Tuning an antibody Fv against an acyl carrier protein

We start with an antibody Fv whose heavy chain (HC) and light chain (LC) sit together on an acidic face of the acyl carrier protein from Proteiniclasticum sediminis. Nothing here has been made or tested, so every structure and binding effect is a prediction.

The target: MIFEKVQEVLAKELSMDKGEILLESSFEDLGIDSLDLVELVMQLEEEFDITIDEAEGLKTIKEVVDYIAAKVG

The starting design: VH: EVQLVESGAEVKKPGASVKVSCKASGYTFTSNWIHWVRQAPGQRLEWMGWINPNTGITKYSQKFQDRVTITRDTSASTAYMELSSLRSEDTAIYYCARLDKGLDSSGNPLDYYPLEYWGQGTLVTVSS VL: QSALTQPASVSGSPGQSITISCTGTSSNIGSKRGASWFQQHPGKAPKLMLYDVSIRPSGVSSRFSGSKSGNTASLTISGLQAEDEADYYCSSILRFVMYVFGGGTKLTVL

Predicted complex (target, then binder):
């Protein structure tokens, strides 16, 4: 559920098939640099109605999904 | 030494497709992305897209996304760019270029890597 | 995709210094994404001269230097030589490692 939502947001932003975005995918593999990540975090904050304070250390989709899961509890 | 060797010049008719190859050597092919850039006669360089050869993930320029397909064959250390529905304005030299790992002045990895190594270019001529 | 703005041409005499400008936006040149510069002689592939504004790849002469101020990057060539006569392109990165190039500047050495 959280993962599927993250996939949908990223697939739209990257203009790619969501099936190519895996839990183990790194942001580097997807062409997401540090400035891109800030913008994507803002979209995820809006999608999940949360505040993401510690995005800088997140390197993979799984880490993002786990972080959001902890926030939405 | 790092080398990118492209396929030979091509002459095509409008409406056809062309597939240009870019064979990499001197490094681990899957470790660095390949970008495709073209240059029409007397015109600027124009970015077309990239491929991450480890994953096969691609990103295309909005201008070309409906007509370009970038692929790779990791066993052959080769990237490919295919452009379909060719028009006379597609006459250009098509380059592949490797995205390098850049370092800042302190030796730390940069987020933004340079295009240091380029193929020799492939002239594609589209004429009736 | 947005283009970066360069002068169409610039000229100088041997031994002089010249500067080529490249103006973009706050989202590319004006950001940490920086700028790169390429030299292209007729019939040749582009050669990377500078990246991340001012870093020279191995083998590039220290006569080539780079800087930026706001949304404008600059390439400076000191001690101008005949072989420096070429086209020069700036580039920057957009979102998702997409590239944009300037229109190019023809350098003439008189």
């Amino acid at each position: 559920m959280i993962f599927e939502k993250v996939q949908e947001v990223l697939a739209k932003e990257l203009s790619m098939d969501k099936g190519e975005i895996l839990l183990e995918s790194s942001f580097e593999d997807l062409g997401i640099d540090s400035l891109d990540l800030v913008e994507l975090v803002m979209q995820l904050e809006e999608e999940f109605d949360i505040t993401i304070d510690e995005a800088e250390g997140l390197k993979t989709i799984k880490e993002v999904v786990d972080y959001i899961a902890a926030k939405v509890g | 030494e790092v080398q990118l060797v492209e396929s030979g010049a091509e002459v095509k008719k409008p409406g056809a497709s062309v597939k240009v190859s870019c064979k990499a050597s001197g490094y681990t092919f899957t470790s660095n992305w390949i970008h495709w850039v073209r240059q029409a006669p007397g015109q600027r360089l124009e970015w077309m897209g990239w491929i991450n050869p480890n994953t096969g993930i691609t990103k295309y320029s909005q201008k070309f996304q409906d007509r370009v397909t970038i692929t790779r064959d990791t066993s052959a250390s080769t990237a490919y760019m295919e452009l379909s529905s060719l028009r006379s304005e597609d006459t250009a030299i098509y380059y592949c270029a490797r995205l390098d790992k850049g370092l800042d002045s302190s030796g730390n990895p940069l987020d933004y890597y340079p295009l240091e190594y380029w193929g020799q270019g492939t002239l594609v001529t589209v004429s009736s | 995709q947005s283009a970066l703005t360069q002068p169409a041409s610039v000229s100088g005499s041997p031994g002089q210094s010249i500067t080529i400008s490249c103006t973009g936006t706050s989202s590319n040149i004006g950001s940490k994404r920086g700028a790169s510069w390429f030299q292209q002689h007729p019939g040749k592939a582009p050669k990377l001269m500078l990246y991340d504004v001012s870093i020279r790849p191995s083998g590039v002469s220290s006569r080539f230097s780079g800087s930026k101020s706001g949304n404008t990057a600059s390439l400076t060539i000191s001690g101008l030589q005949a072989e420096d006569e070429a086209d020069y392109y700036c580039s920057s990165i957009l979102r998702f490692v997409m590239y944009v190039f300037g229109g190019g500047t023809k350098l003439t050495v008189l």

Numbering runs sequentially along each chain rather than by an antibody scheme, and binder residues carry HC or LC.

On the heavy side, HC W33 and HC W50 rest on the target loop and helix end spanning D29 to G31. HC N52 and HC K59 hydrogen-bond to target backbone, and HC D111 to target S34. On the light side, LC R33 forms salt bridges with target D33 and D36, and LC R95 with target E13 and E39, while LC F96 lies against target L14 and I32. This design is our first lead, and each step modifies the current lead.

Step 1. We begin with HC N52H, HC K59R and LC R33I. HC N52 and HC K59 bond to the backbone of target D29 and L14, respectively, and LC R33 pairs with target D33 and D36 while touching L35. The combination is a large predicted loss for binding, and the lead stays. No reliable pose emerges. Isoleucine cannot form salt bridges, which may matter, but we cannot separate the three changes.

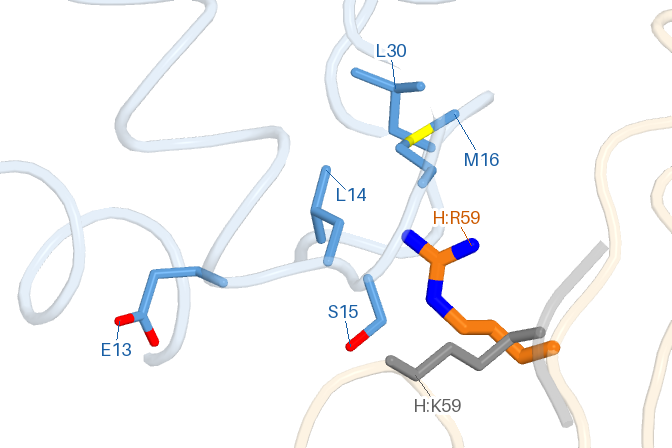
HC K59R near target E13, L14, S15, M16 and L30, with the old side chain gray, the new one orange and the target's residues blue. Only one of the repeated predictions is pictured each time, with dashes for its possible hydrogen bonds; the discussion ignores those that don't recur across predictions.

Step 2. Next is HC W33F, where tryptophan lies against target D29 and G31. With this change, the model appears to bind the target more tightly, and it becomes the current lead. Phenylalanine touches the same residues, so contacts alone do not explain the gain. Glycine leaves the target backbone exposed, and a smaller, wholly nonpolar ring may settle against it more easily.

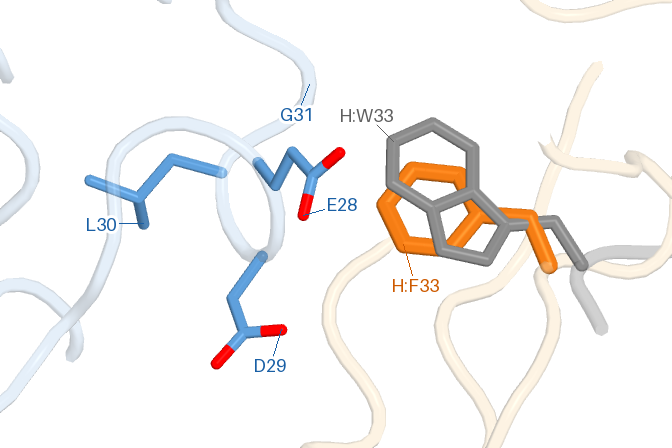
HC W33F beside target E28, D29, L30 and G31.

Step 3. Now take HC K59G, LC R33H and LC F96V. We have met the backbone bond of HC K59 and the salt bridges of LC R33. LC F96 contacts target E13, L14, I32 and D36, and its backbone bonds to D36. Introduced into the current lead, these changes produce a large predicted loss in binding, and we drop them. The complex cannot be placed with confidence. Every replacement is shorter, so several supports probably go at once.

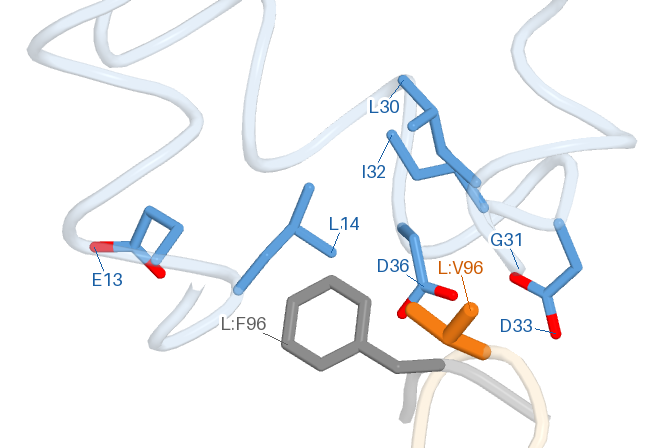
LC F96V, overlaid on the lead's pose, near target E13, L14, I32 and D36.

Step 4. LC R33K keeps the positive charge where arginine meets target D33, D36 and L35. It is a large predicted loss for binding, so arginine stays. The Fv adopts a different pose, and lysine makes no lasting contact. Charge alone seems insufficient: arginine's broad, flat guanidinium can probably span neighboring carboxylates in a way that lysine's amine cannot.

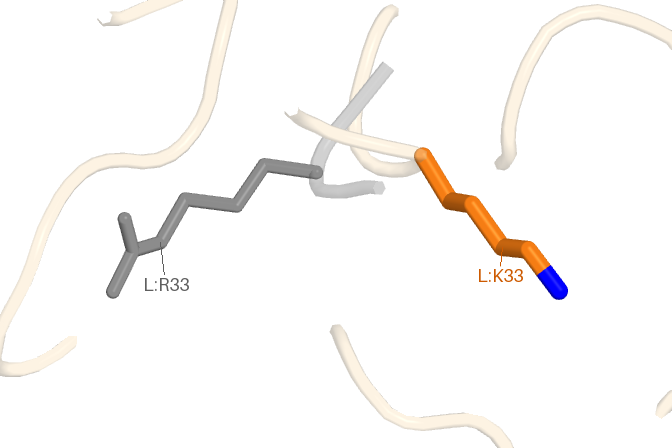
LC R33K, with the lead overlaid on the variant's pose and no target residues drawn.

Step 5. Here we combine HC I57S, HC D111H and LC L94I. HC I57 rests on target M16 and E20, HC D111 bonds to target S34, and LC L94 grazes target D33. With these changes, the model appears to bind much less tightly, and the lead stands. The pose shifts, and none of the new residues keeps steady contact. Losing both nonpolar packing and a hydrogen bond could be responsible.

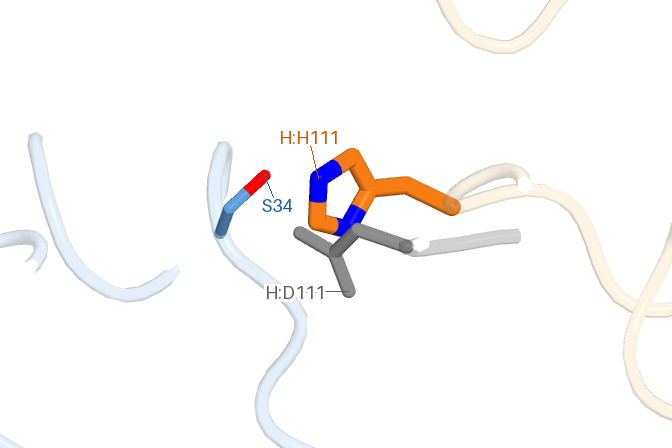
HC D111H beside target S34.

Step 6. Consider HC I57W, HC K59I and HC D111L, replacing residues that touch target M16 and E20, the L14 backbone, and S34, respectively. Introduced into the current lead, they produce a large computed loss in binding and are discarded. There is no trustworthy pose to inspect. Tryptophan may crowd the site, and the other two side chains cannot hydrogen-bond, but the cause remains open.

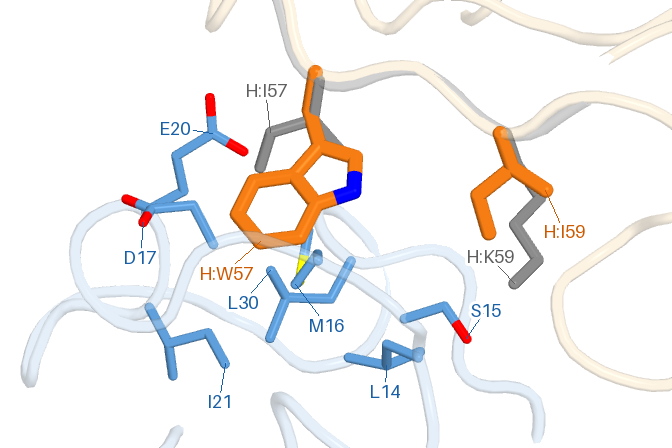
HC I57W and HC K59I, overlaid on the lead's pose, near target L14, S15, M16, E20 and L30.

Step 7. HC D111Y alone replaces the aspartate bonded to target S34. It is predicted to be about binding-neutral, and we keep the current lead. Tyrosine lies against target S34 and L35. That packing plausibly compensates for the missing hydrogen bond, so aspartate is not the only workable choice.

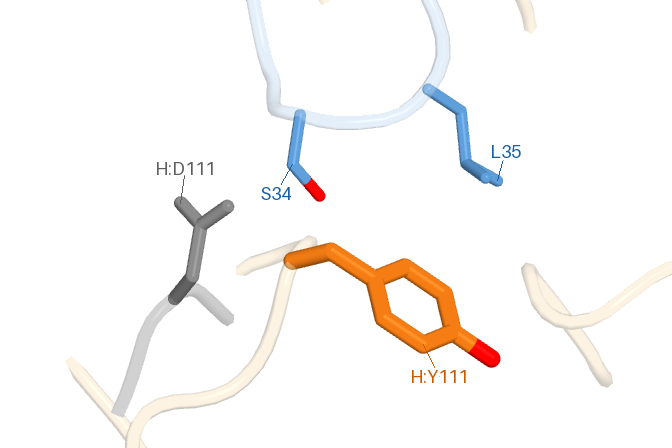
HC D111Y beside target S34 and L35.

Step 8. We turn to HC N52R, HC D111L and LC L94N. The old residues bond to the target D29 backbone, bond to S34 and brush D33, respectively. With this trio, the model appears to bind far less tightly, and we set it aside. The pose is too uncertain to read. Arginine might suit an acidic target yet be too long for asparagine's place, though this step cannot establish that.

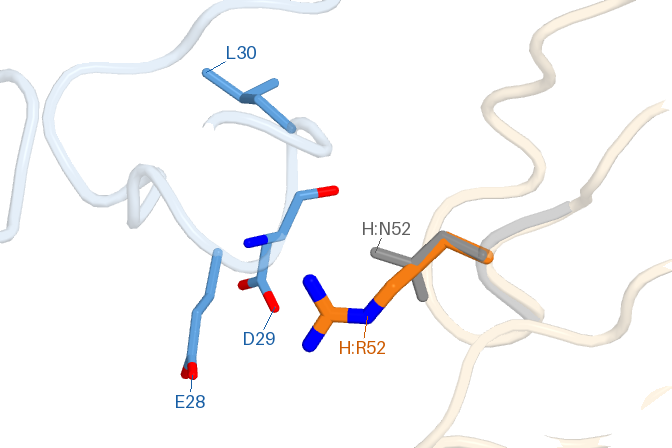
HC N52R, overlaid on the lead's pose, near target E28, D29 and L30.

Step 9. LC F96W enlarges the ring that sits among target E13, L14, I32 and D36. Introduced into the current lead, it produces a predicted loss in binding, so phenylalanine remains. Tryptophan keeps the backbone bond to target D36 and reaches L40, but gives up E13. The pocket seems to fit the smaller ring better.

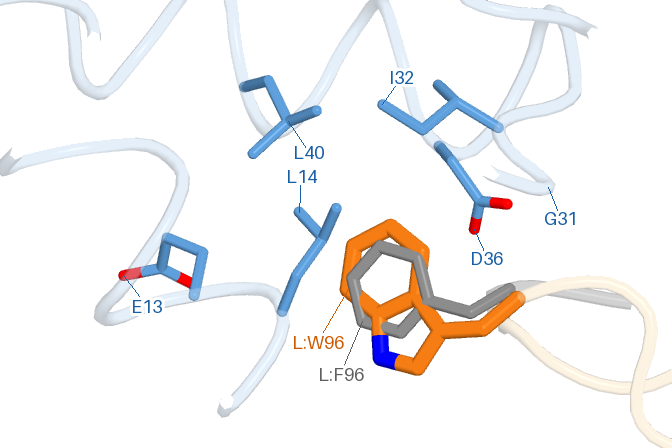
LC F96W among target E13, L14, G31, I32, D36 and L40.

Step 10. HC N52V replaces the amide bonded to the backbone of target D29. It is a predicted loss for binding and is not kept. Valine only skims target D29. It is similar in size but has no polar group, so the missing hydrogen bond is the likely cost.

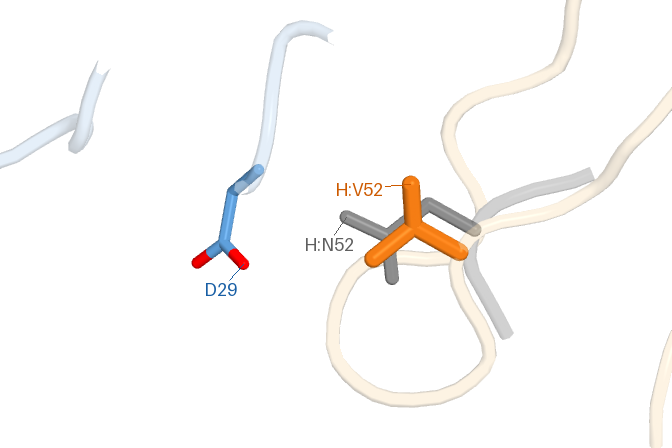
HC N52V beside target D29.

Step 11. LC F96Y adds a hydroxyl to the ring nestled against target E13, L14, I32 and D36. With it, the model appears to bind much less tightly, and the lead is unchanged. The Fv sits differently, with tyrosine touching target M42 and E45 and hydrogen-bonding to E45. The original pocket probably has neither room nor a partner for that hydroxyl.

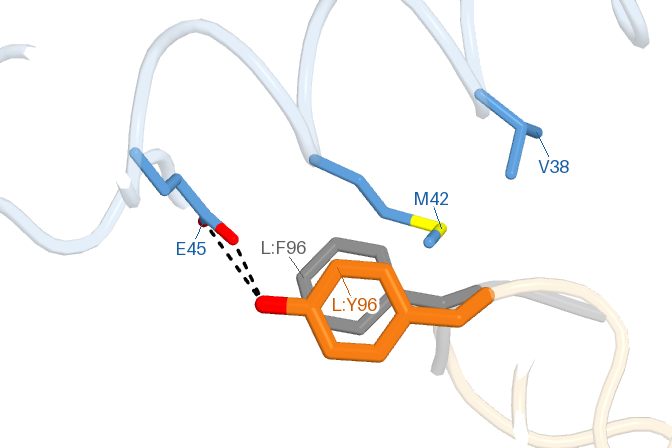
LC F96Y, with the lead overlaid on the variant's pose, near target V38, M42 and E45.

Step 12. Now come HC P114I, LC P57R and LC V97Q. Neither proline has steady contact with the target, while LC V97 rests on target G31. Introduced into the current lead, they produce a predicted gain in binding, and all three carry forward. Glutamine still touches target G31, and the other two make no lasting contact, so contacts offer no explanation. Replacing prolines may relax the loops, and arginine adds charge complementary to the target, but no single change can claim the credit.

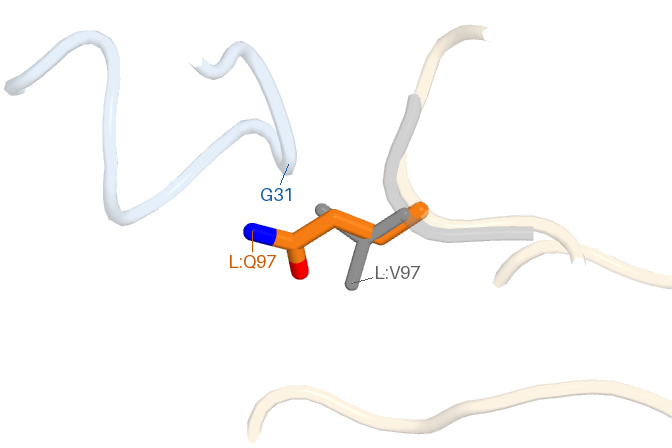
LC V97Q beside target G31.

Step 13. HC F33N exchanges the ring on target D29 and G31 for a small amide. It is a predicted loss for binding, and we retain phenylalanine. Asparagine holds no steady contact, and the hydrogen bond from HC Y113 to target E28 also disappears. The ring may help position its neighbors as well as cover the target.

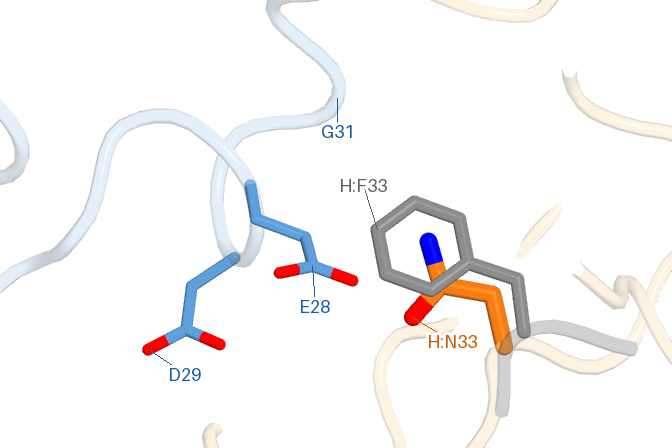
HC F33N near target E28, D29 and G31.

Step 14. We combine HC F33L, HC K101E and HC D111Y. HC F33 covers target D29 and G31, HC K101 grazes target E28, and HC D111 bonds to target S34. With these changes, the model appears to bind far less tightly, and we keep none. Leucine just brushes target G31, glutamate has no steady contact, and tyrosine bonds to target S34 backbone to backbone. Since HC D111Y was about neutral in an earlier lead, suspicion falls on the lost ring or the negative charge near target E28.

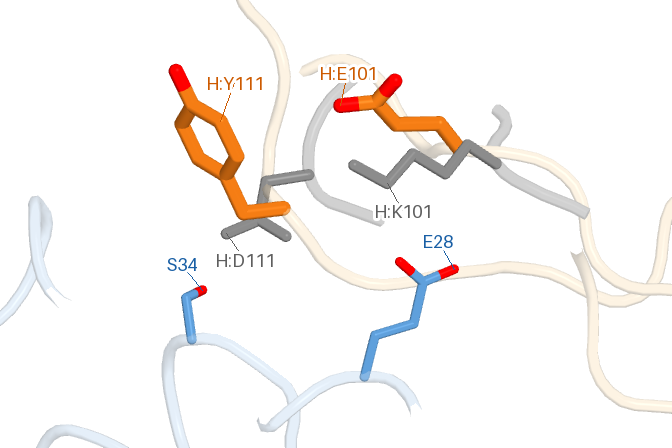
HC D111Y and HC K101E with target E28 and S34.

Step 15. HC F33H puts a polar ring where phenylalanine meets target D29 and G31. Introduced into the current lead, it produces a predicted loss in binding and is dropped. Histidine bonds to the backbone of target E28, while HC Y113 now touches E28 without its hydrogen bond. The new bond apparently does not repay that loss and the lost packing.

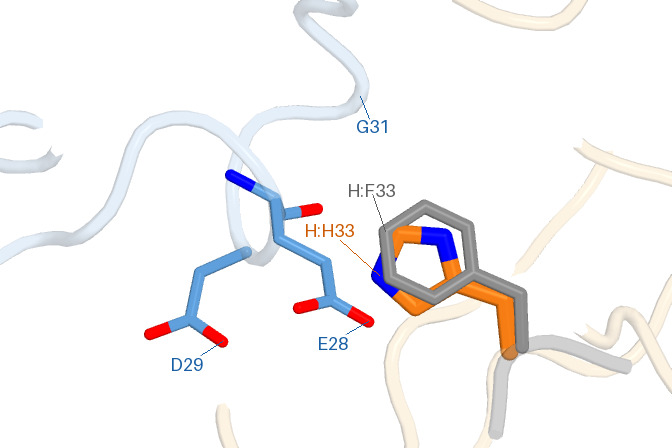
HC F33H near target E28, D29 and G31.

The best design is the lead from step 12, carrying HC W33F, HC P114I, LC P57R and LC V97Q. It is predicted to bind far better than the start, with moderate confidence in the modelled interface.

Its sequence: VH: EVQLVESGAEVKKPGASVKVSCKASGYTFTSNFIHWVRQAPGQRLEWMGWINPNTGITKYSQKFQDRVTITRDTSASTAYMELSSLRSEDTAIYYCARLDKGLDSSGNPLDYYILEYWGQGTLVTVSS VL: QSALTQPASVSGSPGQSITISCTGTSSNIGSKRGASWFQQHPGKAPKLMLYDVSIRRSGVSSRFSGSKSGNTASLTISGLQAEDEADYYCSSILRFQMYVFGGGTKLTVL

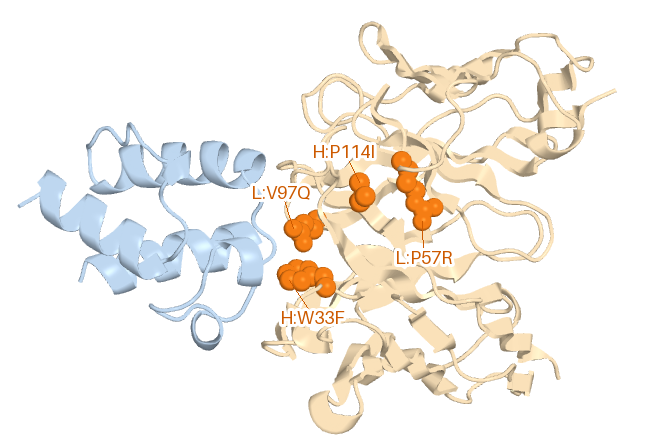
The final complex, with the target pale blue, the binder pale orange and the side chains that differ from the start as orange spheres.

So what does this target want? The predictions favor arginine at LC 33 for target D33 and D36, phenylalanine at LC 96 against target L14 and I32, phenylalanine at HC 33 over target D29 and G31, and asparagine at HC 52 for the D29 backbone. HC 111 accepts aspartate or tyrosine beside target S34. The best model also retains the LC R95 salt bridges, the packing of HC W50 and HC I57, and the hydrogen bonds of HC K59 and HC Y113, though none was varied alone. The predictions argue against lysine at LC 33, larger rings at LC 96, small polar residues at HC 33, valine at HC 52, and replacing several established contacts at once.